The surface this minibinder covers on its target, a bacterial nucleotidyltransferase domain-containing protein, has two kinds of chemistry. A helix offers a greasy patch of alanines and methionines, while several arginines on and beside it offer positive charge.

Target sequence: MANGWSRCCGSDWVVAELDLSQLCLDPRRLAMVQGILRRLLPRSEVWAYGSRITGLSHEASDLDLVARNPDDPNREQPGVAAARMAFMESGLPLRVDLRDWARLPDSFRREIQQGHVVLQIPGRRDDSGVFHVP

Starting binder, 65 residues: QSKAERYVEMLLDDIVWMRERGYSKEEIKDNLRYMIDDVRDYMREHGAELDAEALYEYLERIVDQ

Nothing was measured in a lab, so all structures and effects on binding here are a model's predictions.

In the starting complex, the binder's first helix paired D14 with target R84 and R99, and laid W17 against R99, L104 and F108. Its second helix covered target A81, A82, M85 and R103. Each step mutated the best design so far, called the reference, and only mutations from a step that ranked better were carried forward.

The first step combined R6K, Y7V and Y42H, and the modelled interface improved. Binder residue 6 moved from target M88 to M85, and V7 packed against M85, which the tyrosine had only grazed. H42 kept the old contact with target A82. Binder M10 also reached M85, so better coverage of that methionine may have helped. All three mutations entered the reference.

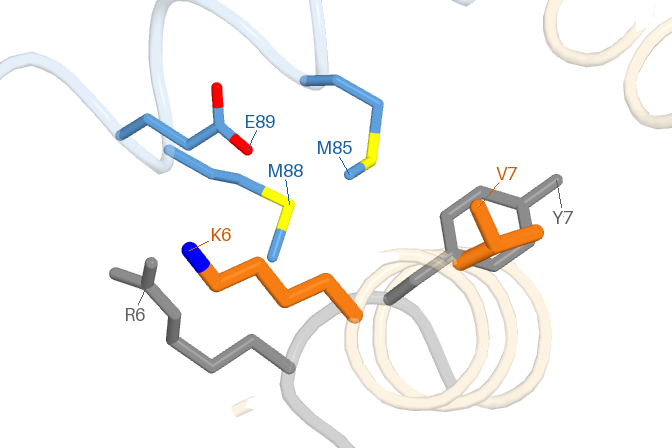
R6K and Y7V near target M85, M88 and E89, with old side chains in gray, new ones in orange and target residues in blue. Dashes in these pictures mark polar contacts in a single prediction; the discussion ignores those that don't recur across predictions.

D13E, D14Q and D38N together ranked far worse. In the reference, binder D13 formed a salt bridge with target R95, D14 bridged R84 and R99, and D38 hydrogen-bonded to the target backbone from G79 to A81. The variant could not be placed reliably, so it is only an inference that losing charge beside the arginines hurt.

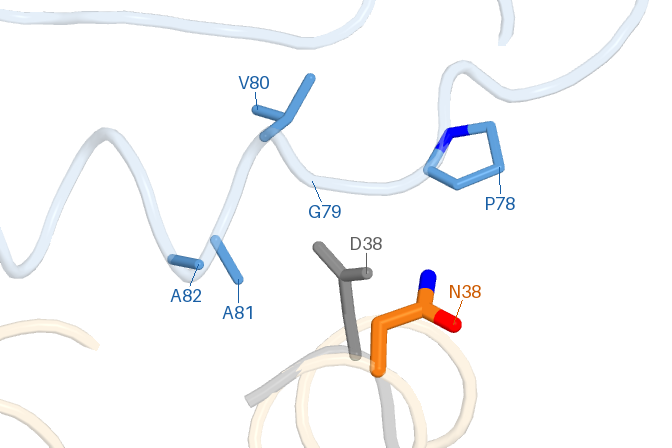
D38N, overlaid on the earlier pose, beside target P78 through A82.

With K6L and N31Q, the modelled interface deteriorated. L6 kept the lysine's contact with target M85 and added E89, while Q31 lay against target R103 as the asparagine had and gained a hydrogen bond to it. These apparent gains do not explain the result.

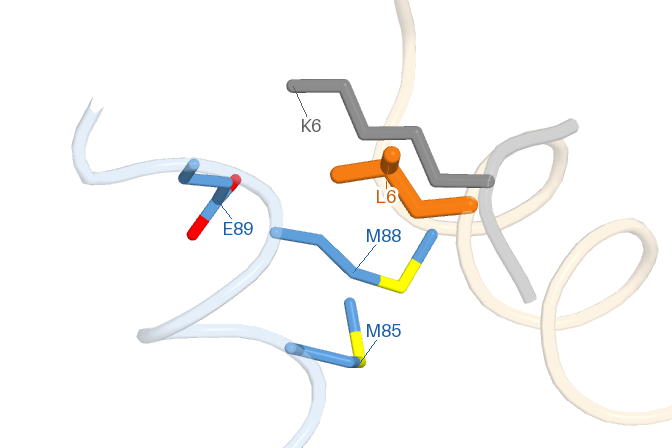
K6L with target M85, M88 and E89.

The step to K6R, M35P and D38E was computed to be strongly unfavorable. R6 shifted from target M85 to M88, and E38 preserved the aspartate's backbone hydrogen bonds. Binder residue 35 made little contact before or after, but proline lacks the amide hydrogen that a helix needs. A distorted second helix could explain why binder D30 and Y34 both let go of target R103.

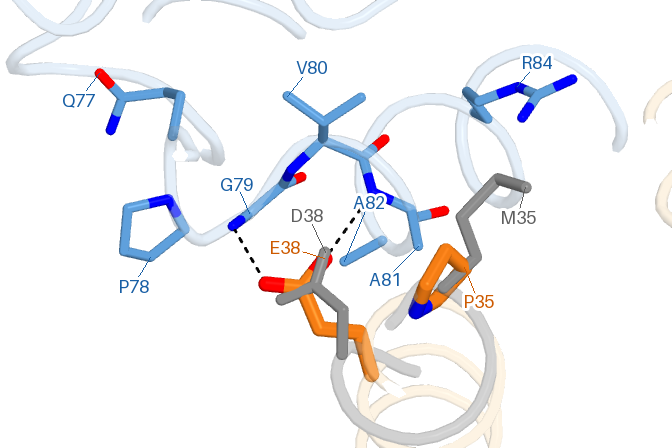
D38E and M35P near target Q77 through A82 and R84.

D30E, N31T and D38E left the ranking about where it was. E30 lost the salt bridge to target R103, while T31 gained a hydrogen bond to that arginine, perhaps in compensation. E38 kept a backbone hydrogen bond only to target A81, suggesting that the fuller network around binder D38 was dispensable. The reference stayed.

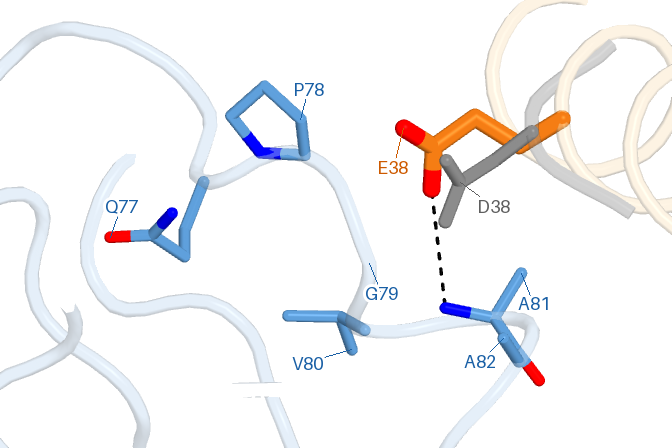
D38E alongside target Q77 through A82.

Introducing D30W, Y34H and V39A was expected to reduce affinity greatly. W30 gave up the salt bridge to target R103. H34 still touched R103 but lost the tyrosine's contacts with target E76 and the Q77 backbone, and A39 no longer packed against target A81. The second helix probably loosened at several points at once.

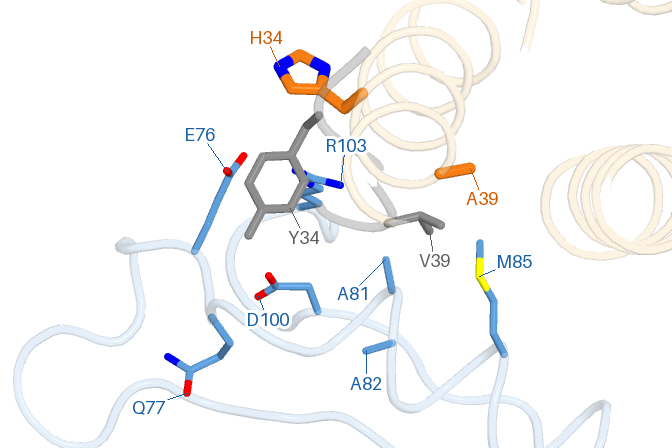
Y34H and V39A among target E76, Q77, A81, M85 and R103.

Next came K3L and Y23T, which ranked far worse. L3 exchanged a salt bridge with target E89 for packing against M85 and E89. In the binder's loop, Y23 had rested on target P105 and hydrogen-bonded to the R103 backbone, whereas threonine made no lasting contact. Its shorter reach is a plausible cause, though the two mutations were not separated.

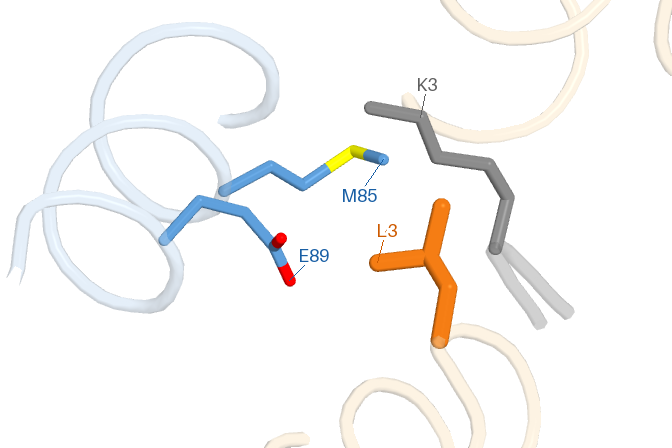
K3L next to target M85 and E89.

W17D with N31Y made the modelled interface deteriorate sharply. D17 formed a salt bridge with target R99 but lost the tryptophan's broad packing across R99, L104 and F108. Y31 stayed on target R103 and added a hydrogen bond to R84, while binder D14 and D30 lost their bridges to R99 and R103, respectively. New polar contacts apparently could not repay those losses.

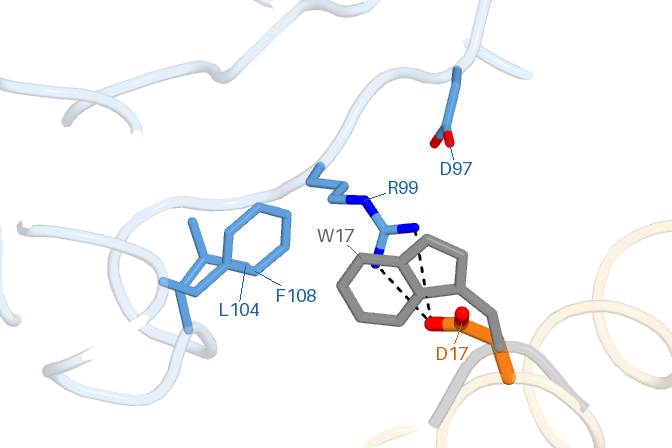
W17D facing target D97, R99, L104 and F108.

The pairing of R21H and H42V was computed to be favorable. H21 settled against target F108, which the arginine had only brushed. Where binder H42 had contacted target A82, valine covered A81, A82 and M85, a sensible match of a nonpolar side chain to a nonpolar patch. Binder M43 also reached M85 as V7 and M10 left it, and K3 lost its bridge to target E89. This became the reference.

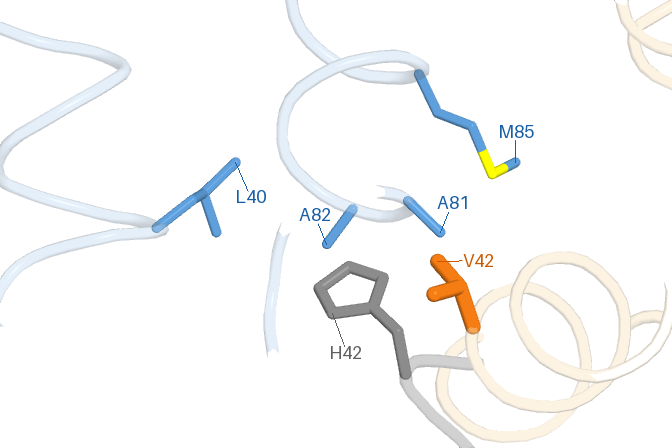
H42V with target L40, A81, A82 and M85.

H21R and D38G followed, and the design ranked better. The restored arginine kept the contact with target F108, while G38 largely withdrew from target A81. Binder M35 now packed against target A81 and R84, so removing the aspartate may have let the methionine settle closer, even though glycine usually costs helix stability. Both mutations were kept.

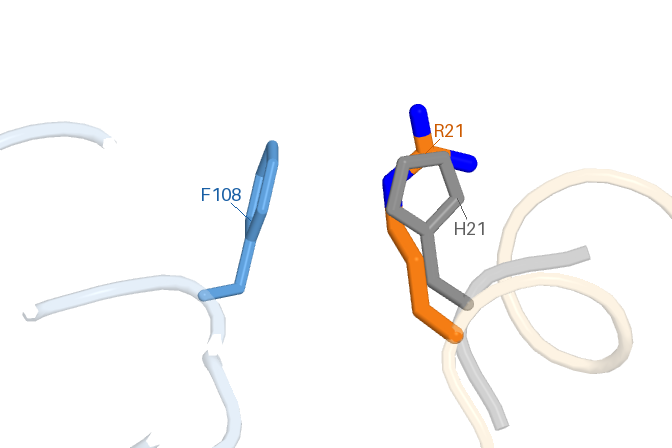
H21R beside target F108.

Combining D14Q with N31D was expected to reduce affinity substantially. Neutral Q14 hydrogen-bonded to target R95 in place of the salt bridges to R84 and R99. D31 left target R103 for R84, and binder W17 and Y23 lost part of their hold. An acid at position 31 seemingly could not stand in for the one at 14.

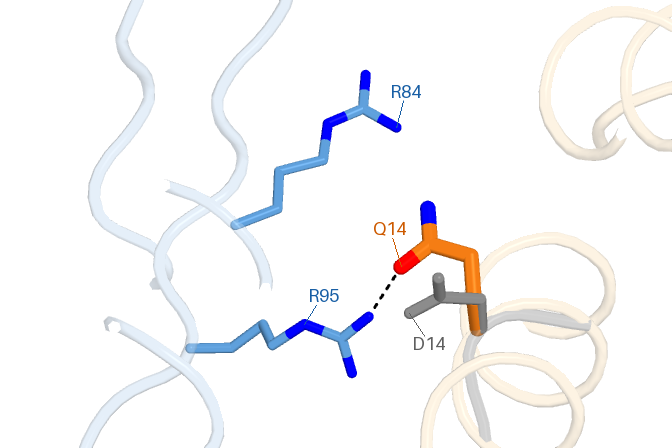
D14Q near target R84 and R95, with the old binder overlaid on the new pose.

G38N, V39P and M43E were computed to be highly unfavorable. Binder V39 had packed against target M85, with G38 and M43 only skimming the same helix. No trustworthy pose emerged for the variant. A proline within a helix and a charge near a greasy patch are both reasonable suspects.

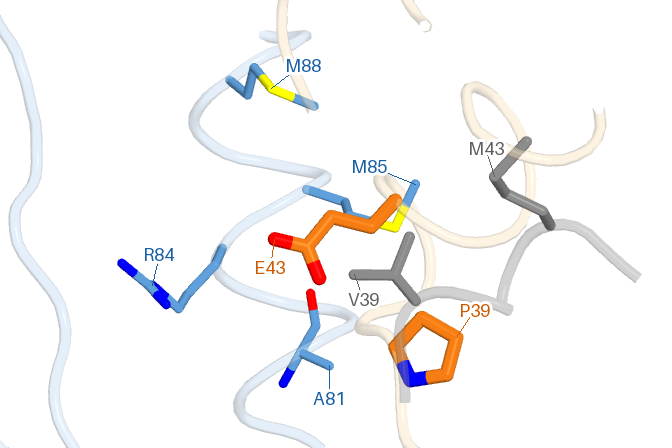
M43E and V39P, overlaid on the earlier pose, near target A81, R84, M85 and M88.

After K6R and D14G, the design ranked far worse. The binder adopted a different pose, with R6 leaving target M88 for M85 and a salt bridge to E89. G14 had no side chain to offer target R84 and R99, consistent with the aspartate having anchored the earlier pose.

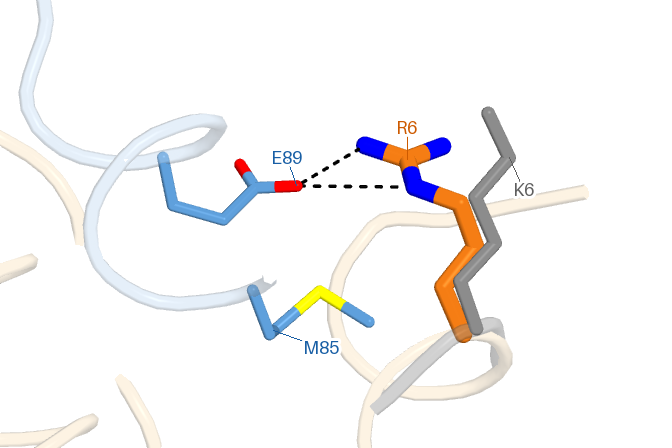
K6R by target M85 and E89, with the old binder overlaid on the new pose.

For N31D plus M35L, the computed effect was unfavorable. D31 replaced a hydrogen bond to target R103 with a salt bridge. Branched L35 lost the methionine's packing against target A81 and scarcely reached R84, which suggests that shape mattered here as well as hydrophobicity.

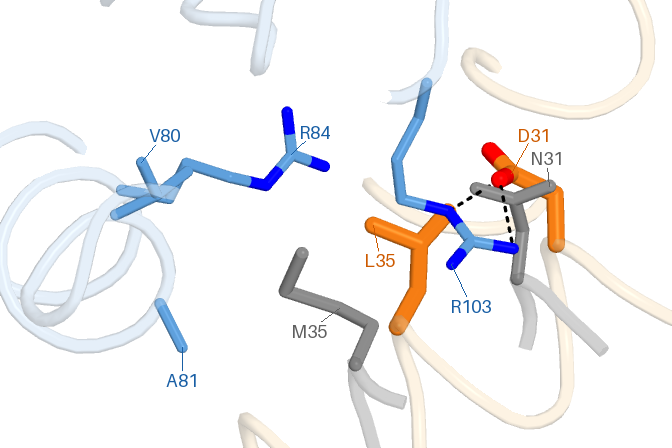
M35L and N31D with target V80, A81, R84 and R103.

Under M10D, Y34I and V39W, the modelled interface deteriorated severely. The pose changed: D10 moved from target R84 to A82 and M85, and I34 left E76 and R103 for target P42, R43 and F131. W39 spread beyond target M85 onto L40, A82 and A86. The new charge, the lost tyrosine or the added bulk could each have displaced the binder.

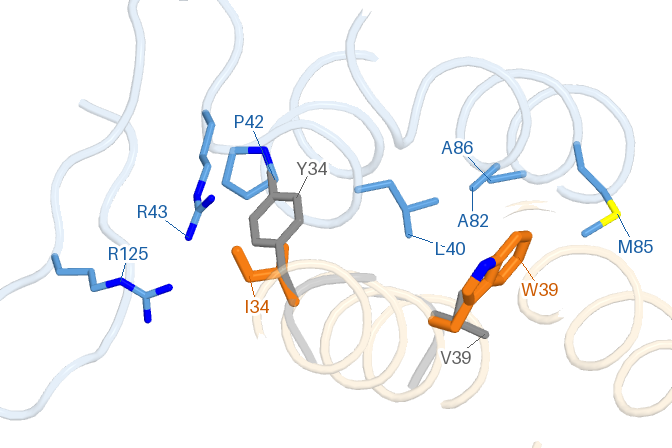
Y34I and V39W near target L40, P42, R43 and M85, with the old binder overlaid on the new pose.

M35V and V39M ranked worse as a pair. M39 contacted target M85 just as valine had, but V35 lost the packing against target A81 and R84. As with leucine, a branched residue seemed unable to match the reach of binder M35.

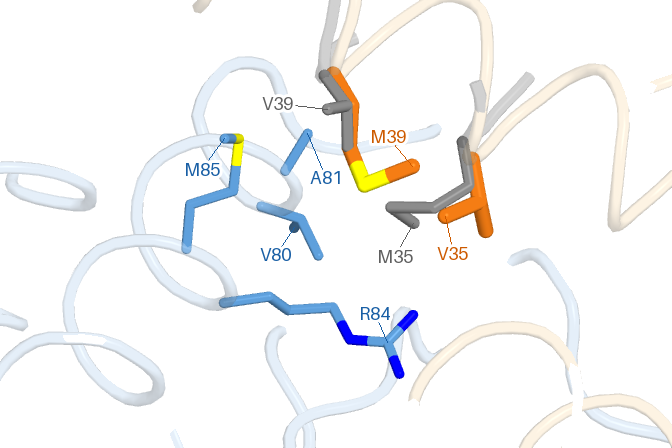
M35V and V39M opposite target V80, A81, R84 and M85.

N31D with V42Y was expected to leave affinity essentially unchanged. D31 again formed a salt bridge with target R103, and Y42 kept the valine's contacts with target A82 and M85 while hydrogen-bonding to E89. The reference was retained. That N31D was tolerated here points toward its partners, D14Q and M35L, as the likelier causes of the earlier setbacks.

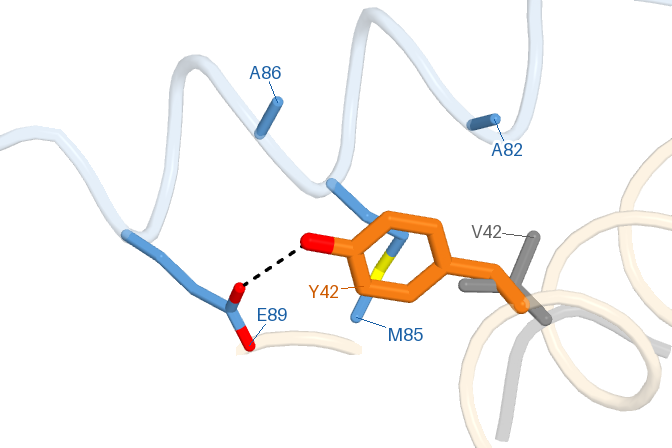
V42Y against target A82, M85, A86 and E89.

D14A and M35Q were computed to be very unfavorable. Alanine removed the charge that had paired with target R84 and R99, and glutamine put a polar amide where methionine had met A81 and R84. The variant's placement was too uncertain to reveal new contacts.

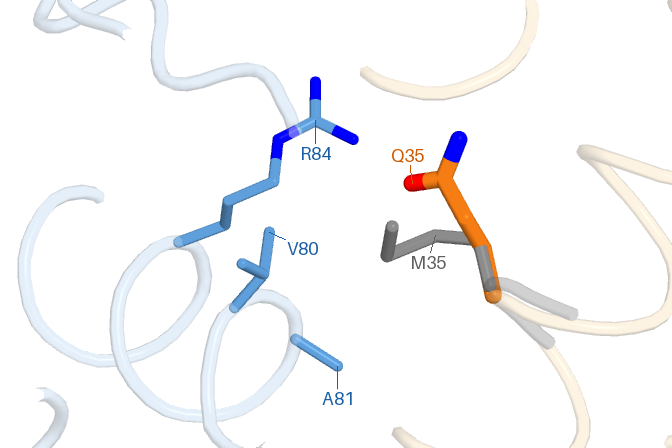
M35Q, overlaid on the earlier pose, near target V80, A81 and R84.

The best design overall was the reference established by H21R and D38G. It ranked far better than the start and had a confidently predicted interface. Because position 21 had reverted, its net mutations were R6K, Y7V, D38G and Y42V.

Final binder: QSKAEKVVEMLLDDIVWMRERGYSKEEIKDNLRYMIDGVRDVMREHGAELDAEALYEYLERIVDQ

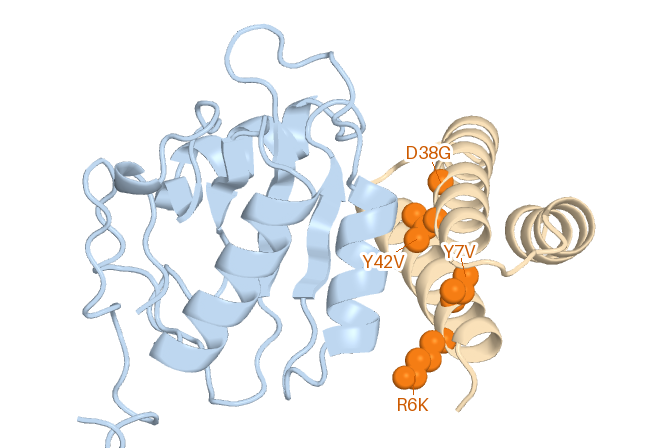
The final complex, with the target in pale blue, the binder in pale orange and side chains that differ from the start as orange spheres.

The predictions favor a binder that meets this target's arginines with well-placed acids and aromatic rings. The strongest case is binder D14, paired with target R84 and R99: every variant that replaced it ranked far worse, although each carried other mutations. Around it, the favored design keeps W17 across target R99, L104 and F108, Y23 on P105, and Y34 on E76 and R103. Binder D13 and D30 add salt bridges to target R95 and R103, while position 31 appears to accept several small polar residues.

Against the target's helix, the predictions favor nonpolar side chains that fit closely: a flexible methionine at binder position 35, a tiny neighbor at 38, and valines at 39 and 42, with tyrosine also tolerated at 42. They argue against prolines in the second helix, against shrinking the aromatics at 17, 23 and 34, and against giving up established packing merely to add a salt bridge.